# A minibinder against TsaE

The target is TsaE, a tRNA threonylcarbamoyladenosine biosynthesis protein from Clostridia.

Target sequence: MSEVTRFMTHGQEETIALASAVAQMLAPGDTVLLHGDLGAGKSVFARGLGRGLGVTGAMPSPTFVLLIPHEGRVPFYHYDLYRISDPDEFEQAGLDEFIGGDGVAAVEWPEMADLDVEPALTVTIERTDDDDAARVISIVNAGVKGYNPEALSRWRTEA

Starting binder: MFDFSAELLKSEEFIERFLARIQEEAARAPEELKPDYAELLEILEVYRSFHRARRRRAEEAARR

None of these binders has been made or tested, so every structure and every effect on binding is a prediction.

## Helix 1 and the target strand around L67

Step 1 is S5G/L9A, both in the binder's first helix. S5 hydrogen-bonds to the backbone of target V65, and L9 rests against target L67, P69 and F98. The pair is predicted to impair binding, so the starting design remains the running best. Glycine has no hydroxyl to make the hydrogen bond, and alanine keeps only F98. Either loss could be responsible.

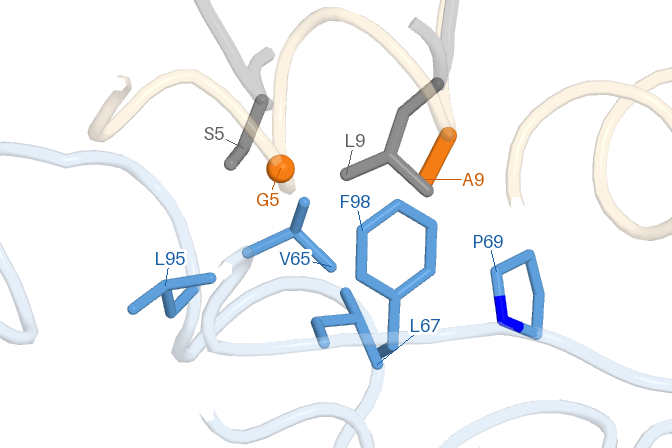
S5G/L9A near target V65, L67, P69 and F98, with old side chains in gray, new ones in orange and target residues in blue. The close-ups each come from a single predicted structure, whose polar contacts are dashed; the text goes by what most predictions agree on, which may be fewer bonds.

Step 2 makes the substitution K10R, at a helix 1 lysine with no lasting target contact. Predicted binding is essentially unchanged, and the arginine is not kept. It does form a salt bridge with target E97, but an exposed ion pair may earn little once it has displaced water.

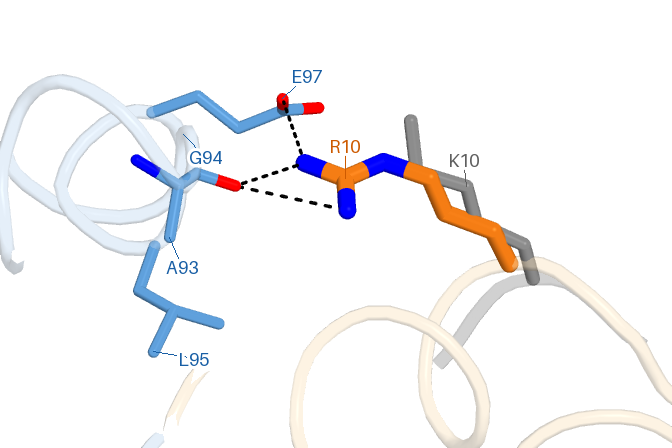
K10R beside target G94, L95 and E97.

Step 3 combines D3L/L9A/Y47I. D3, in the N-terminal loop, makes no steady contact, while L9 meets target L67, P69 and F98. Y47, in helix 3, lies against target I68 and P69 and hydrogen-bonds to the L67 backbone. This combination is predicted to improve binding and becomes the running best.

L3 stays off the target, A9 touches P69 and F98, and I47 keeps only P69. Binder A6 now reaches target G94, and K10 pairs with E97. Two smaller side chains may let helix 1 settle differently, though no single substitution can take the credit.

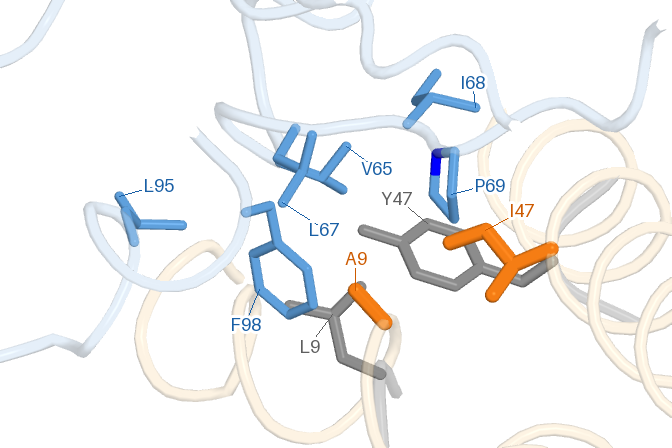
L9A and Y47I with target L67, I68, P69 and F98.

## Helix 3 along the target surface

Step 4 tries F50R. The binder's phenylalanine covers target P69, H70, E71 and P75. Arginine is predicted to impair binding severely, and no reliable bound arrangement emerges. Although E71 offers an opposite charge, this patch probably needs a broad nonpolar ring more than a flexible cation.

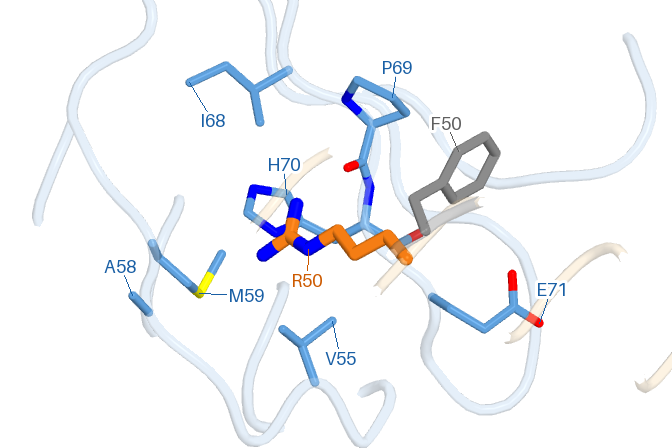
F50R superposed on the earlier design's pose, near target P69, H70 and E71.

In step 5, E39Q changes a helix 3 glutamate that only grazes target F64. The prediction shows no real change in binding, and E39 stays. Glutamine sits more fully against F64, but this peripheral contact seems to count for little.

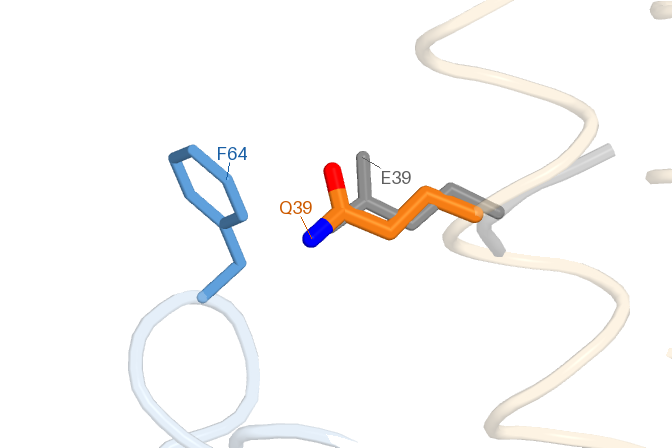
E39Q next to target F64.

Step 6 is V46H, replacing a valine that contacts target A58 and P60. It is predicted to impair binding sharply. Yet the histidine touches P60 and H70, and hydrogen-bonds to both H70 and the P69 backbone. Those contacts do not explain the result. Burying a larger, polar ring in a site suited to valine may cost more than the bonds repay.

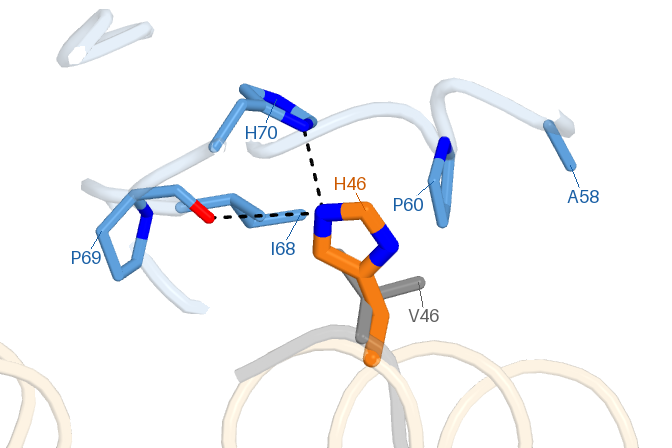
V46H among target A58, P60, P69 and H70.

## Charged side chains at the edges

Step 7 introduces K10R/R54Q. K10 now lies against target E97 and F98, with a salt bridge to E97, and R54 in helix 3 pairs with target D102. Together the substitutions are predicted to improve binding, giving a new running best.

R10 retains the E97 bridge, whereas Q54 merely brushes E71, P75 and D102. Binder M1, A9 and V46 gain contacts with target F64, L67 and I68, respectively, so better nonpolar packing may outweigh the lost ion pair. K10R was neutral in step 2, but that different background cannot establish R54Q as the cause.

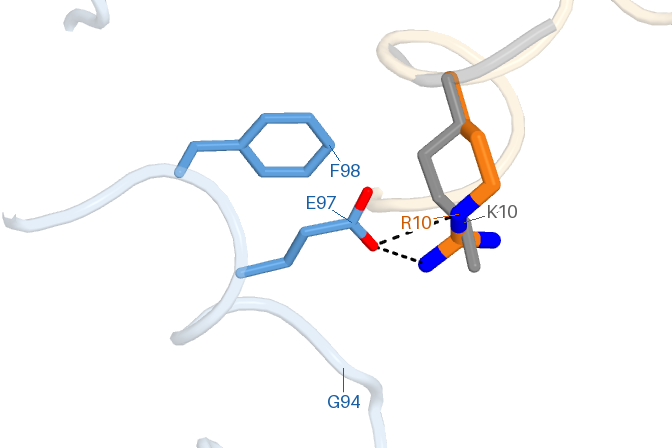
K10R with target G94, E97 and F98.

## The P69 patch and the binder's N-terminus

Step 8 pairs A9L/F50M. A9 touches target L67, P69 and F98, and F50 spans P69, H70, E71 and P75. The variant is predicted to impair binding greatly, and the model cannot place it with confidence. Methionine is nonpolar but lacks a flat ring, and leucine may crowd the adjusted interface. Since the starting design accommodated L9, suspicion falls more on F50M.

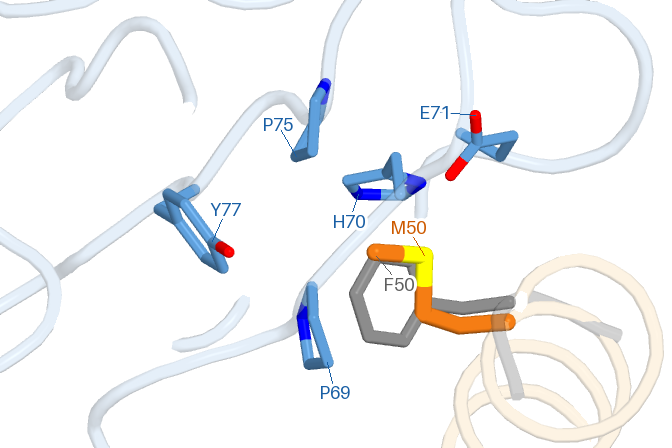
F50M beside target P69, H70, E71 and P75.

Step 9 makes M1L/F4N/F18T. Binder M1 contacts target F64, while F4 in helix 1 and F18 in helix 2 have no steady target partners. The set is predicted to impair binding by a wide margin. The binder shifts position, none of the new residues holds the target, and binder F2, A9 and V46 each lose a contact. The two phenylalanines may support the binder's own fold, but their role cannot be separated from that of M1.

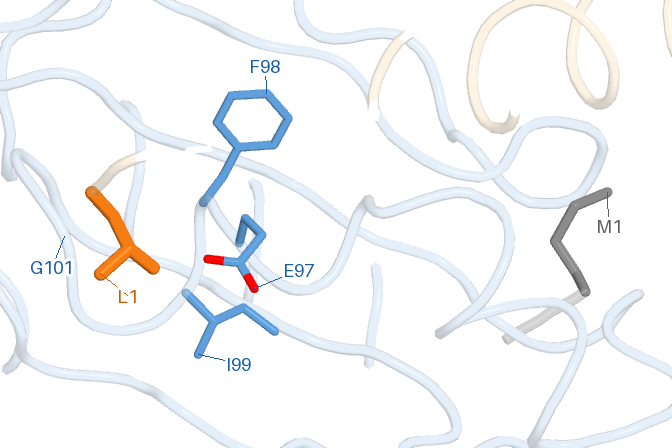
M1L with the old binder superposed on the new pose, showing target E97, F98, I99 and G101.

Step 10 changes the binder's A58, a helix 3 residue with no regular target contact, by A58R. This is predicted to improve binding, and it joins the running best. The arginine makes no steady contact either. At the N-terminus, binder M1 trades target F64 for L66 and E89, while F2 trades L66 for F64. How so distant a substitution helps is not evident from the contacts.

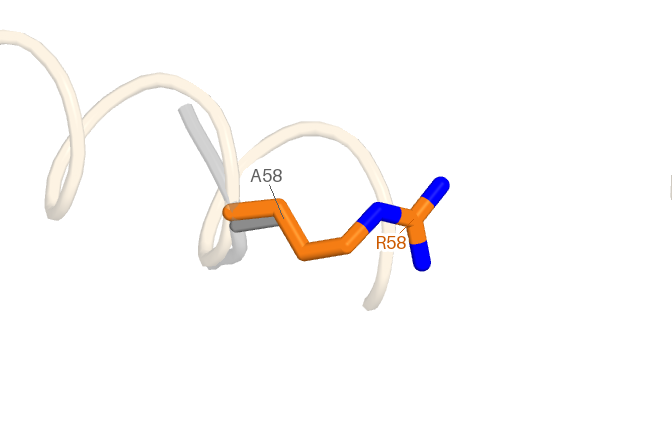
A58R on the binder, with no target residue close enough to be drawn.

Step 11 tests S5G alone, at the serine bonded to the backbone of target V65. It is predicted to impair binding. Glycine only skims V65, L67 and L95, and binder M1 loses L66 and E89. The missing hydrogen bond is a likely cause, together with glycine's tendency to loosen a helix. This substitution could also account for step 1.

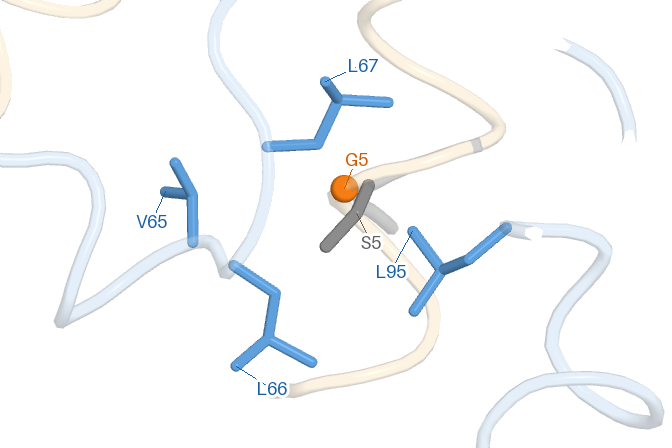
S5G near target V65, L66, L67 and L95.

Step 12, I47V, shortens the binder side chain resting on target P69. Valine is predicted to impair binding, so isoleucine stays. The P69 contact survives, but binder V46 loses target I68, and M1 loses L66 and E89. The extra carbon of isoleucine may help seat the binder as a whole.

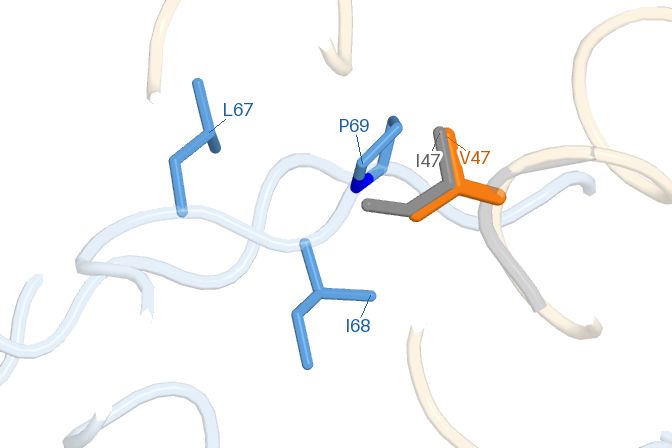
I47V with target L67, I68 and P69.

## Nonpolar contacts across the interface

Step 13 is F2R/V46H. F2 lies on target F64 and V65, and V46 on target A58, P60 and I68. The double substitution is predicted to impair binding heavily. R2 instead meets L66, hydrogen-bonds to the R83 backbone and pairs with E89, which binder M1 no longer touches. H46 repeats its hydrogen bonds from step 6. Histidine alone was very costly there, so the effect of F2R remains uncertain.

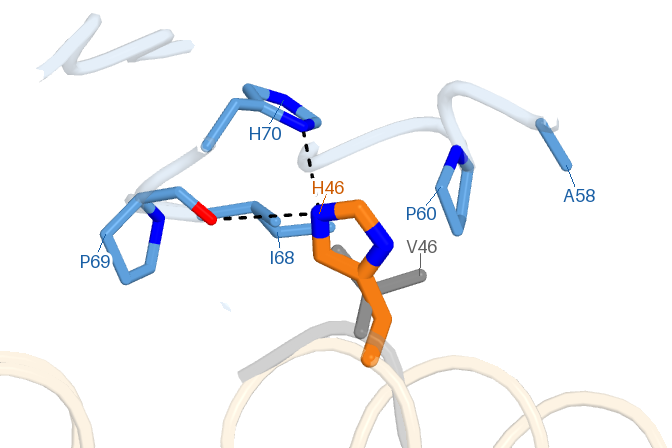
V46H with target A58, P60, I68, P69 and H70.

Step 14 brings together A9L/R10L/F50L. A9 touches target P69 and F98, R10 pairs with E97, and F50 covers the patch from P69 to P75. These changes are predicted to impair binding drastically, leaving no dependable model of the complex. Leucine cannot form the salt bridge at position 10 or reproduce the ring at 50, and either might contribute, as might added bulk at 9.

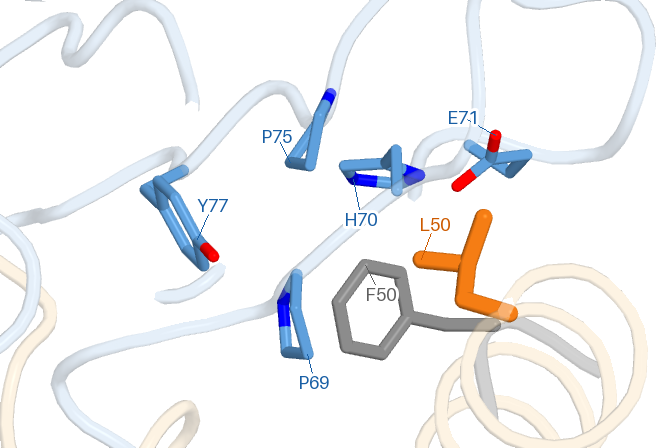
F50L superposed on the earlier design's pose, near target P69, H70, E71 and P75.

Step 15 combines M1L/S5G. M1 reaches target L66, I84 and E89, and S5 bonds to the V65 backbone. The pair is predicted to impair binding strongly. L1 just brushes F64, and G5 barely reaches V65 and L67. Because the drop exceeds that of S5G alone, methionine's long, flexible side chain probably contributes something branched leucine cannot.

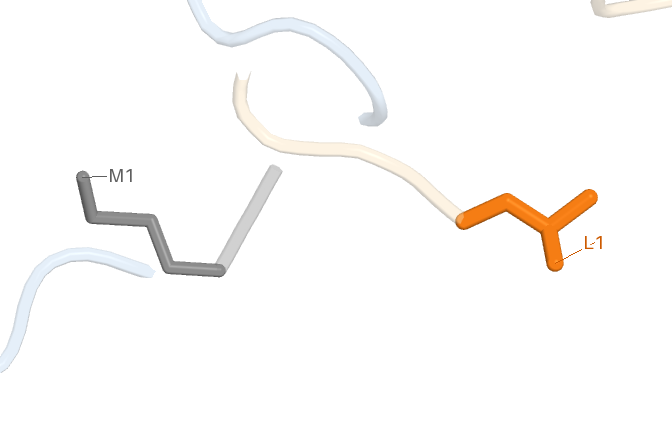
M1L with the old binder superposed on the new pose and no target residue close enough to be drawn.

Step 16 is F2H/R10E/F50L. F2 contacts target F64 and V65, R10 pairs with E97, and F50 meets P69, H70, E71 and P75. Here the substitutions are predicted to impair binding profoundly, and the binder's placement becomes uncertain. Histidine makes a nonpolar contact more polar, glutamate would face a like charge, and the ring at 50 is gone. Their separate costs are unknown.

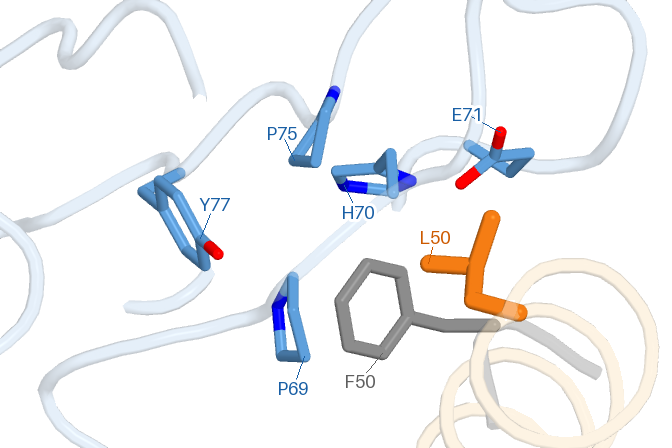
F50L overlaid on the earlier design's pose, with target P69, H70, P75 and Y77.

## The far end of helix 3

Step 17 makes R63G near the binder's C-terminus, where the arginine has no lasting target contact. Predicted binding stays about the same, and the substitution is not adopted. Glycine also stays clear of the target, and flexibility so near the chain end probably matters little.

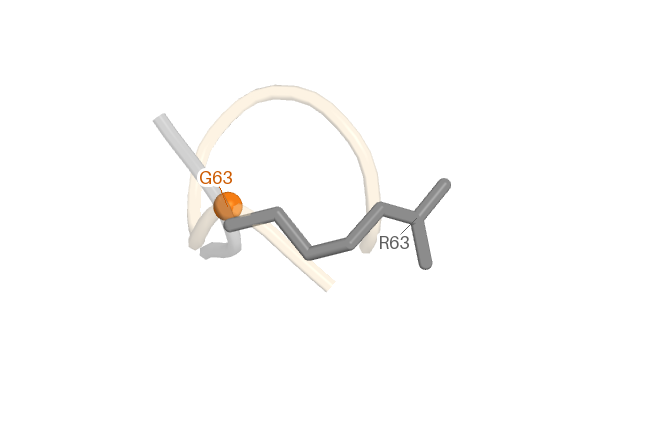
R63G, with no target residue near enough to be drawn.

## What the predictions favor

The best design overall comes from step 10 and carries D3L/L9A/K10R/Y47I/R54Q/A58R. It is predicted to bind far better than the starting design, with a confidently modelled interface.

Final binder: MFLFSAELARSEEFIERFLARIQEEAARAPEELKPDYAELLEILEVIRSFHRAQRRRREEAARR

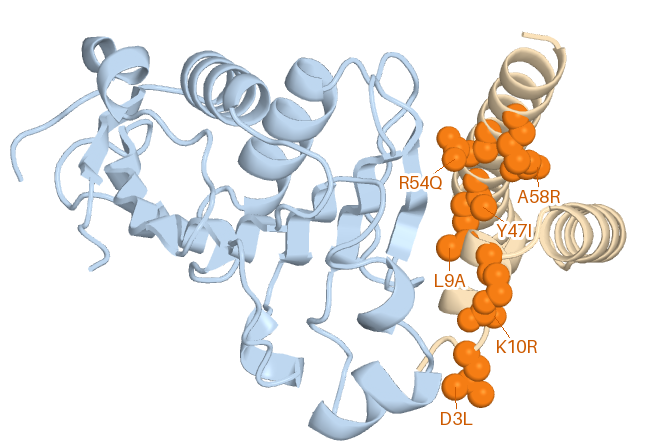
The final complex, with the target in pale blue, the binder in pale orange and side chains that differ from the start as orange spheres.

The predictions favor a nonpolar face on helix 3, laid along target P60 and I68 through E71. Binder position 50 suits phenylalanine, since every variant lacking it fares much worse, although only arginine is tested alone. Position 46 suits compact valine over histidine, and position 47 suits isoleucine over valine. Binder I43 and the R57 salt bridge to target E71 also sit in this interface, but neither is varied.

At the N-terminal end, the predictions favor serine at position 5 for its hydrogen bond to the target V65 backbone, and probably methionine at position 1. The best design also has F2 against target F64 and V65, a small residue at 9 beside P69 and F98, and a positive charge at 10 facing E97. Support for these three comes mainly from combined substitutions.

The changes to avoid are glycine at 5, loss of the ring at 50 and a bulky polar side chain at 46, even one that adds hydrogen bonds. Stripping out nonpolar residues away from the interface also calls for caution, as they may hold the binder's helices in place.